# Side-chain recognition between a minibinder and a DUF4352 protein

The target was a DUF4352 domain-containing protein from Desulfobulbaceae bacterium BRH_c16a.

Target sequence: MKKVITALLAILFLASQYGFASEIKVSTLEDSIMKRDSGNVWISLKATVTNNGSSPRVAVPVQAVDENNHTMKNFGLKGTIPPGATGELVGSIPVSEHEFKKIKKWQVAE

Starting binder sequence: SIIEELKKLAIDLAKNYSDPEIVQIKIQKYFEDHNEEFKNQGFSDKEIIGYEALLMWLVDDEYEKIKKEQENQ

Predicted complex (target, then binder):
């Protein structure tokens, strides 16, 4: 079950102003530790995205939530996927060790 | 406007920093520092995330402009 309706609201706002992709489907979202450096844990985020819009610029709003599902961190995972194509978006974001210990999961923002 | 502020910030980030990790740290700090201000202006969480993605795209665009200028010198 992959619903991206609420993630599309932020993207629709961007598309109305800058021609970013207005309709995407996110089929997977993966997170992993890339490295630890100077008190930061760098998280690699990878999303598989189908671009049903007309612009090759796509962004997926992603968030980290704690055990109570409160948002701890927001991230705009962006990239280029030709209209009509499915591709992978990859990005990374630093979190503190304190934040990392509290993060329950990374998810597409609703 | 928020768009003009983000454009100015993107120019500054691209001009002063070449390390993408440093830029990402500064982008995250900017949005964390201004989160309450944005919410008080009526921006939803999703709009704020959208503006973060826009800033990241604007920085990429500025790097491409700088790269093209250097190739033409």
């Amino acid at each position: 079950m992959k619903k991206v309706i609420t993630a599309l609201l932020a993207i629709l706002f961007l598309a109305s102003q800058y021609g970013f992709a207005s309709e995407i489907k996110v089929s997977t979202l993966e997170d992993s530790i890339m490295k630890r450096d100077s008190g930061n844990v760098w998280i690699s985020l990878k999303a598989t995205v189908t671009n049903n819009g007309s612009s090759p610029r796509v962004a997926v709003p992603v968030q980290a939530v704690d055990e109570n599902n409160h948002t701890m961190k927001n991230f705009g995972l962006k990239g280029t996927i030709p209209p009509g194509a499915t591709g992978e978006l990859v990005g990374s974001i630093p979190v503190s060790e304190h934040e990392f210990k509290k993060i329950k999961k990374w998810q597409v923002a609703e | 406007s928020i768009i003009e502020e983000l454009k100015k910030l993107a120019i500054d980030l691209a001009k002063n920093y070449s390390d993408p990790e440093i830029v990402q740290i500064k982008i995250q700090k900017y949005f964390e520092d201004h989160n309450e201000e944005f919410k008080n202006q009526g921006f939803s969480d999703k709009e704020i995330i959208g503006y973060e993605a826009l800033l990241m795209w604007l920085v990429d665009d500025e790097y491409e402009k700088i790269k093209k200028e250097q190739e033409n010198q």

All structures and binding effects described here were predicted by computation, and none was measured.

## Along the binder's third helix

In round 1, with E47Q and W57F both in the third helix, predicted binding appeared enhanced. The binder's Phe57 kept the tryptophan's packing against the target's Phe20, Arg57 and Lys78 and added Gly79. Gln47 grazed the target's Phe13, where the glutamate had found no lasting partner. The smaller ring may have fitted more neatly, but neither swap could be credited alone. Both entered the working design.

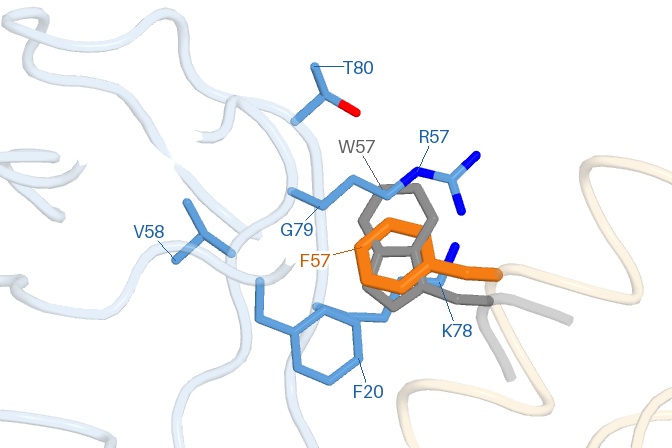
W57F beside the target's Phe20, Arg57, Lys78 and Gly79, with the old side chain in gray, the new one in orange and target residues in blue. These views use one predicted model apiece and draw its polar contacts as dashes; only those that persist from model to model count as bonds in the text.

Round 2 made K46M and I49L in the same helix, and predicted affinity went down. Met46 lay against the target's Pro61 but could not replace the lysine's hydrogen bond to the backbone of Glu110. Leu49 added the target's Phe75 to its existing partners, Pro61 and Asn74, while the binder's Glu52 lost hold of Phe75 and Gly76. The new greasy contacts apparently did not repay these losses, and the pair was dropped.

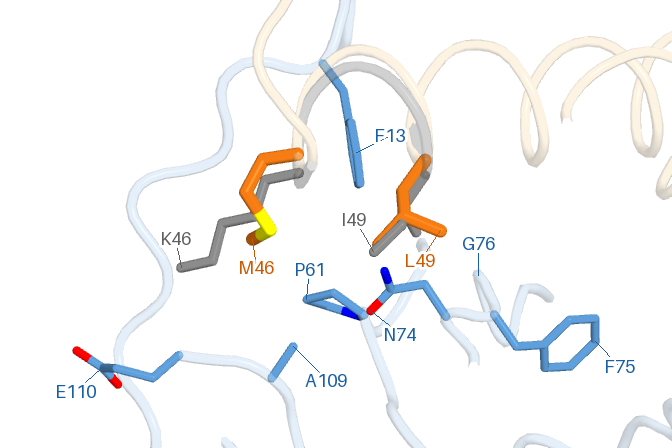
K46M and I49L near the target's Pro61, Asn74, Phe75 and Glu110.

In round 3, F57S seemed strongly unfavorable to modelled binding. Of the target residues the ring had covered, serine reached only Lys78. The binder shifted, and its Glu52 and Met56 came away from the target's Phe75. The ring had probably braced this whole stretch of helix, and it was retained.

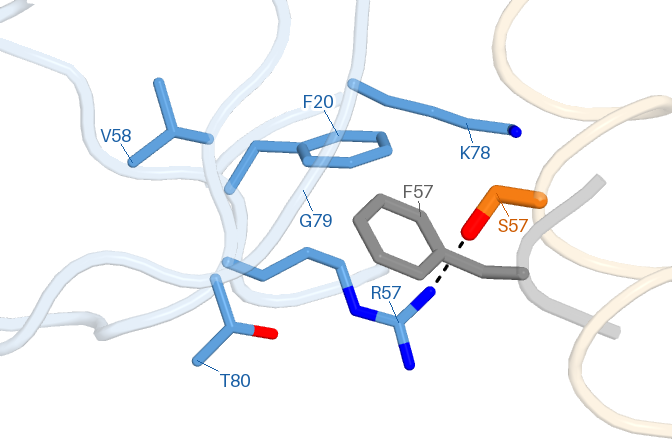
F57S among the target's Phe20, Arg57, Lys78 and Gly79.

With F57G, in round 4, the binder was expected to bind far worse, and no reliable placement on the target emerged. Glycine offers no side chain to lay against the long arms of the target's Arg57 and Lys78, and it also tends to loosen helices. Like serine, it suggested that the site needed bulk, so Phe57 stayed.

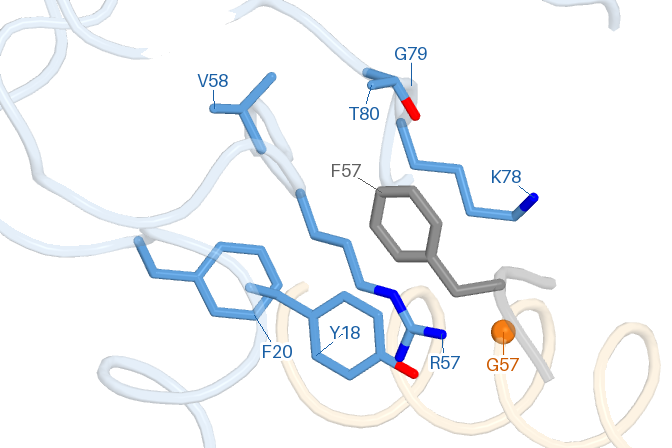
F57G with the target's Phe20, Arg57, Lys78 and Gly79.

## Charged partners and the target's N-terminal helix

Round 5 set the E21Q and D60M variant against the working design, and its predicted binding was far inferior. The binder's Glu21, in the second helix, had formed a salt bridge with the target's Lys35, and Asp60, in the third, another with Lys78. The variant could not be positioned with confidence and was discarded. Losing these charge pairs was a plausible cause, even though Glu21 had also sat near the target's negative Asp37.

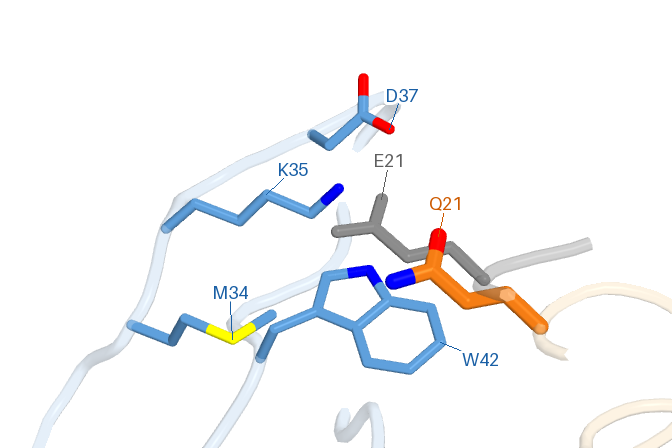
E21Q near the target's Lys35, Asp37 and Trp42.

In round 6, A53M and L54M left the binder much weaker in the prediction. Ala53, in the third helix, had touched the target's Phe20, and methionine stretched on to Ala59, Pro61 and Gly76. Position 54 traded the target's Tyr18 for Phe13. The binder moved, and its Glu52 and Met56 again left the target's Phe75. A long side chain in alanine's place may have wedged the surfaces apart. Neither swap was kept.

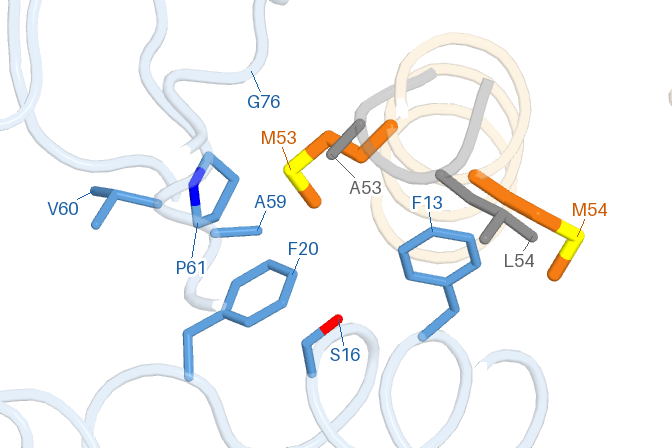
A53M and L54M among the target's Phe13, Phe20, Ala59, Pro61 and Gly76.

In the presence of I3P and L54Y, in round 7, modelled binding appeared enhanced. Both binder positions had rested on the target's Tyr18. Now Pro3 met Phe13, and Tyr54 met Phe13 and Gln17, on the target's N-terminal helix. The binder's Gln28 also hydrogen-bonded to the backbone of the target's Asn74, and the backbone of its Asn40 to the target's Lys3. Proline is tolerated at the start of a helix, and tyrosine suits a mixed aromatic and polar surface, so either could have helped. Both joined the working design.

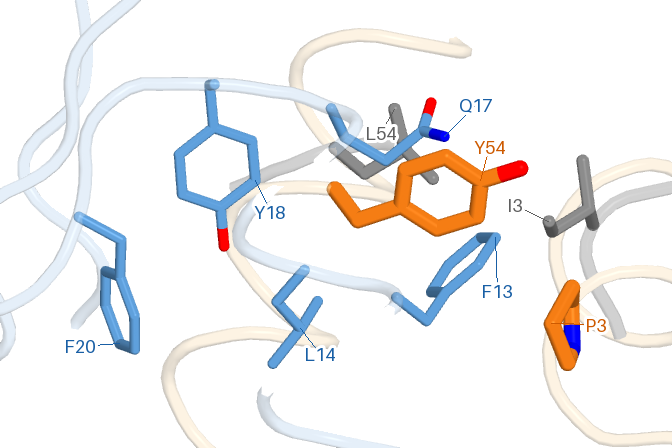
I3P and L54Y beside the target's Phe13, Gln17 and Tyr18.

## Around the target's Trp42, Pro61 and Phe13

Round 8 introduced Q24M and Q41M into the second helix, and predicted affinity fell steeply. Met24 lay on the target's Trp42 as the glutamine had, while Met41 exchanged a faint touch on Lys3 and Thr6 for packing against Leu9. The complex rearranged: the binder's first helix picked up the target's Val4, Ile11 and Leu14, but Pro3 left Phe13 and Gln28 lost its hydrogen bond. The added nonpolar surface may have encouraged a poorer arrangement, and the pair was set aside.

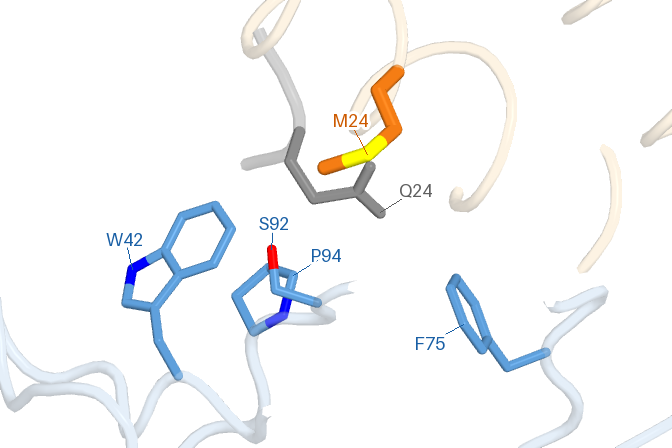
Q24M beside the target's Trp42, Ser92 and Pro94.

In round 9, I25H and I49Y seemed highly unfavorable to computed binding. The binder's Ile25 had nestled against the target's Trp42 and Pro94, and Ile49 against Pro61 and Asn74. Larger, more polar rings may have fitted these sites badly, but the variant gave no dependable structure to show how. Both isoleucines remained.

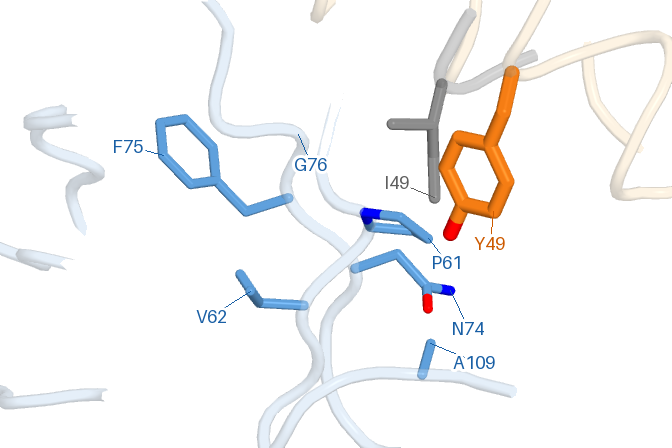
I49Y near the target's Pro61, Asn74 and Phe75.

With P3W and G50E, in round 10, the binder was predicted to bind much worse. Trp3 still met the target's Phe13. Gly50, in the third helix, had hydrogen-bonded through its backbone to the target's Tyr18, whereas Glu50 pressed on Phe20 instead. The binder's Asn40 and Phe43 also let go of the target's N-terminal helix. Glycine may have allowed a close approach that glutamate blocked, although the tryptophan could have shared the blame. Both swaps were dropped.

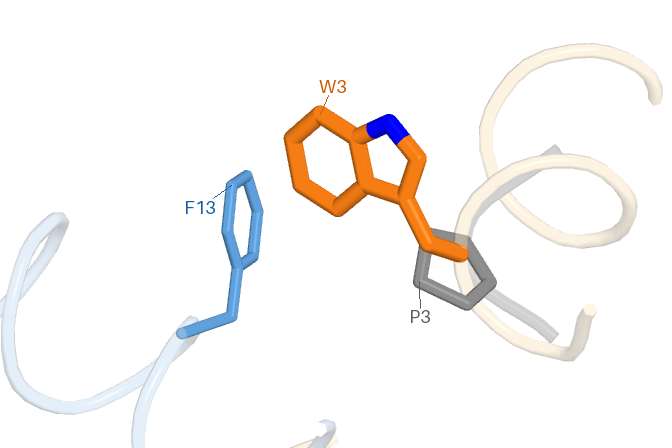
P3W beside the target's Phe13.

## The aromatic positions and their neighbors

Round 11 compared the F57W variant with the working design, and their predicted binding was practically indistinguishable. Tryptophan covered the same target residues as phenylalanine, which by then were Tyr18, Arg57, Lys78 and Gly79. Either ring evidently served in this setting, a caution against crediting the first round's gain to W57F alone. Phe57 was kept.

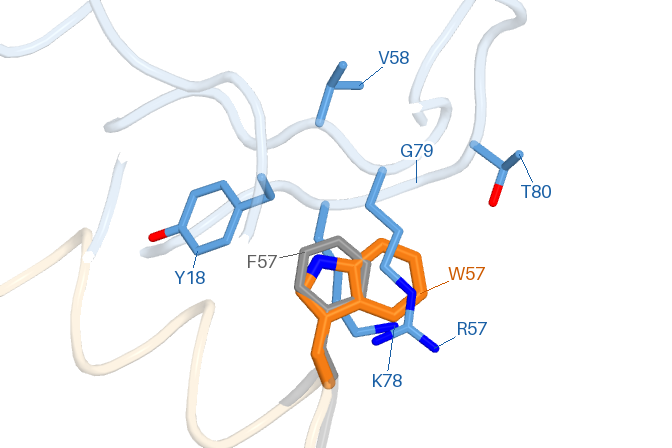
F57W among the target's Tyr18, Arg57, Lys78 and Gly79.

In round 12, F43Y and Q47E left the binder about equally good in the prediction. Phe43, in the loop before the third helix, had packed against the target's Thr6 and Ala10. Gln47 had lain against Ala7 and Ile11, hydrogen-bonding to the backbone of Ala7. Neither replacement held a lasting contact, though the binder's Ala53 and Phe57 gained the target's Phe20. That may have compensated, or this edge may have contributed little. The working design was unchanged.

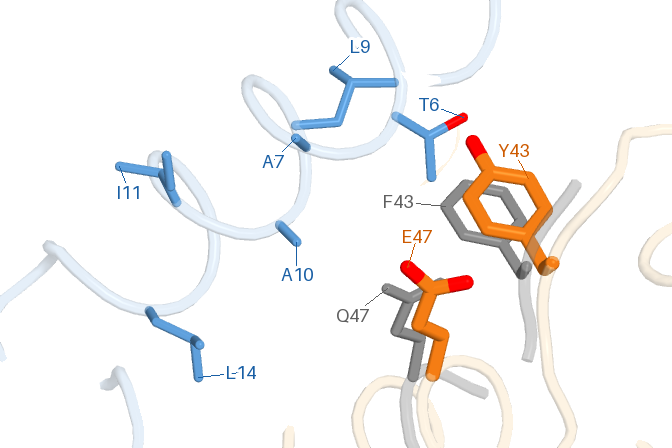
F43Y and Q47E along the target's Thr6, Ala7, Ala10 and Ile11.

With Y54I and F57M, in round 13, modelled binding appeared greatly diminished. Ile54 abandoned the target's Phe13 and Gln17 for Ala15, Tyr18 and Phe20. Met57 kept the target's Arg57 and Lys78 and added Val58, but lost Tyr18 and Gly79. The binder slid, breaking the hydrogen bonds made by its Gln28 and Asn40. Nonpolar character alone apparently could not replace the flat rings at one or both positions, and the pair was rejected.

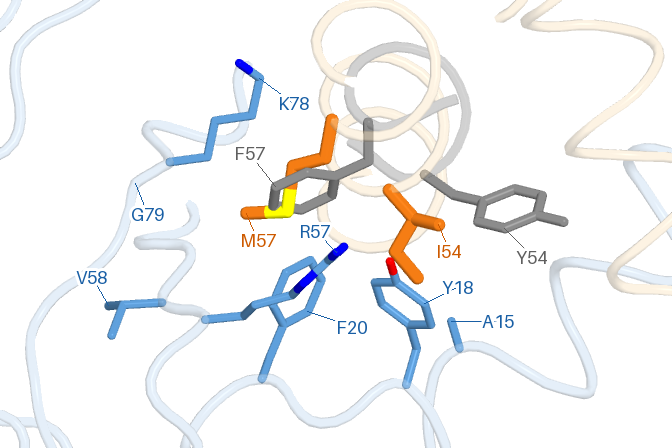
Y54I and F57M near the target's Ala15, Tyr18, Phe20, Arg57 and Lys78.

## The surface around the target's Phe75

Round 14 made E52M alone, and predicted affinity went up. Glu52, in the third helix, had packed on the target's Phe75 and hydrogen-bonded to the backbone of Gly76. Methionine gave up that bond but lay across both Asn74 and Phe75. A neutral, flexible chain probably suited this aromatic surface better than a carboxylate, which is costly to strip of water. Met52 entered the working design.

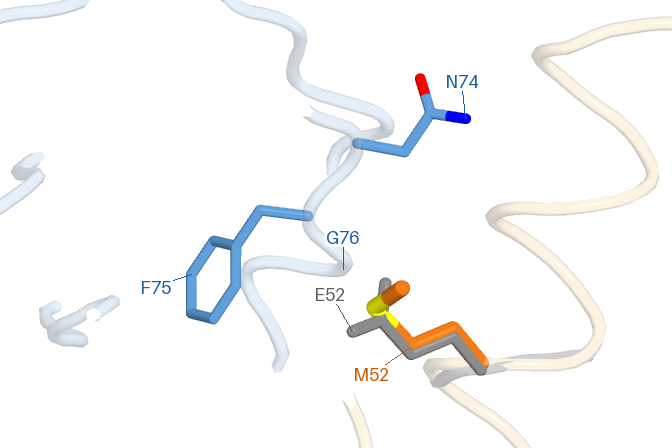
E52M beside the target's Asn74, Phe75 and Gly76.

In round 15, G42Q and M56T seemed very unfavorable to computed binding. Gln42 settled against the target's Lys3, which the loop glycine had only brushed. Met56 had spanned the target's Phe75 and Lys78, but the shorter threonine reached only Lys78. Uncovering Phe75 was a likely cost, and the loop may also have needed glycine's flexibility. Neither swap was carried forward.

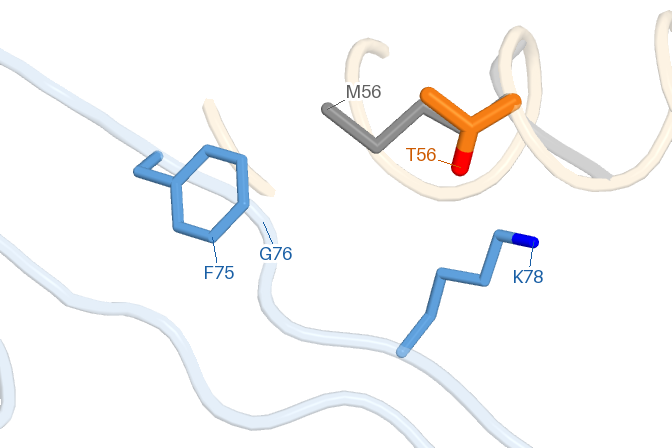
M56T near the target's Phe75, Gly76 and Lys78.

With A53G and D61E, in round 16, the binder was expected to bind far worse. Glu61 preserved the aspartate's salt bridge with the target's Arg57, whereas Gly53 lost the alanine's contact with Tyr18. The binder's Pro3, Asn40 and Phe43 also lost contacts on the target's N-terminal helix. The missing methyl group and a less stable third helix were plausible causes, although the longer acid could not be ruled out. The pair was discarded.

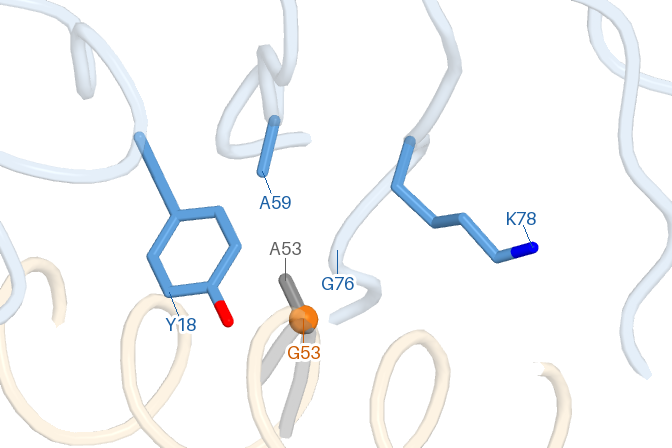
A53G near the target's Tyr18, Ala59, Gly76 and Lys78.

Round 17 set the F43L and M52Q variant against the working design, and predicted binding was about the same. Leu43 kept the target's Thr6 but lost Ala7 and Ala10, the latter now touched by the binder's Gln47. Gln52 stayed on the target's Phe75 and restored the hydrogen bond to the backbone of Gly76. This hinted that shedding the charge at position 52 mattered more than methionine itself, though the accompanying swap blurred the comparison. Neither was adopted.

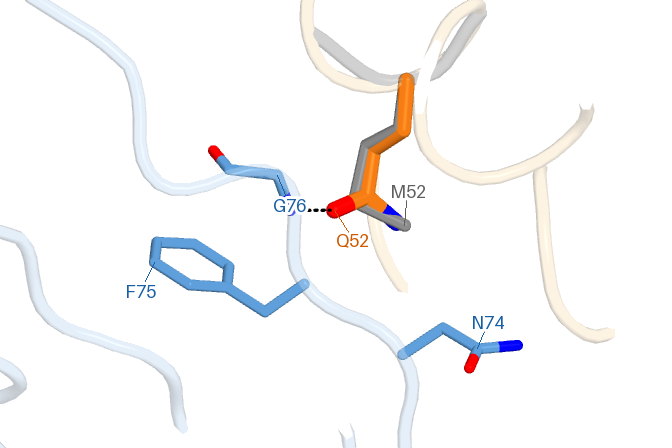
M52Q beside the target's Asn74, Phe75 and Gly76.

## What the target asked of a binder

The best design carried I3P, E47Q, E52M, L54Y and W57F. It had a confidently modelled interface and was predicted to bind far better than the starting design.

Final binder sequence: SIPEELKKLAIDLAKNYSDPEIVQIKIQKYFEDHNEEFKNQGFSDKQIIGYMAYLMFLVDDEYEKIKKEQENQ

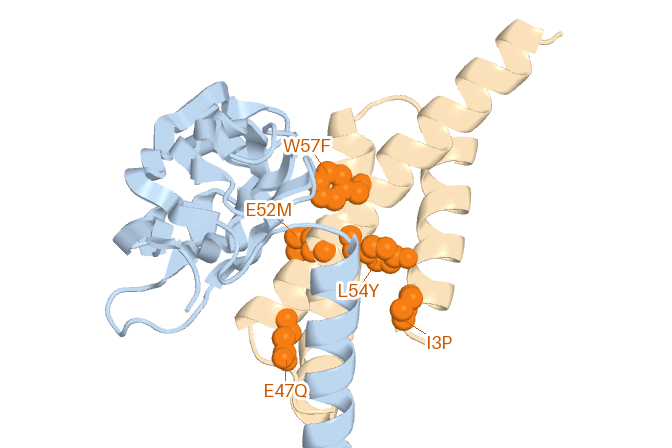
The whole final complex, with the target in pale blue, the binder in pale orange and the side chains that differ from the start as orange spheres.

The predictions favored an interface carried by the binder's third helix. The clearest preference was for an aromatic ring at position 57, phenylalanine or tryptophan, against the target's Arg57, Lys78 and Gly79. Next came a long, uncharged side chain at position 52, over the target's Phe75.

Other preferences rested on paired swaps and were less certain. They included Met56 on the target's Phe75, Tyr54 and Pro3 on Phe13, and small residues, Gly50 and Ala53, beside Tyr18. The models also favored keeping the binder's Ile25 against the target's Trp42 and Pro94, and Ile49 and Lys46 beside Pro61. Acidic residues at binder positions 21, 60 and 61 paired with the target's Lys35, Lys78 and Arg57, respectively. Positions 43 and 47 appeared more forgiving.

The predictions argued against shrinking position 57 to serine or glycine and, more tentatively, against crowding positions 50 and 53, reducing Ala53 to glycine, shortening Met56 or neutralizing the salt bridges. Extra nonpolar contacts were no advantage in the models when they came with a displaced binder.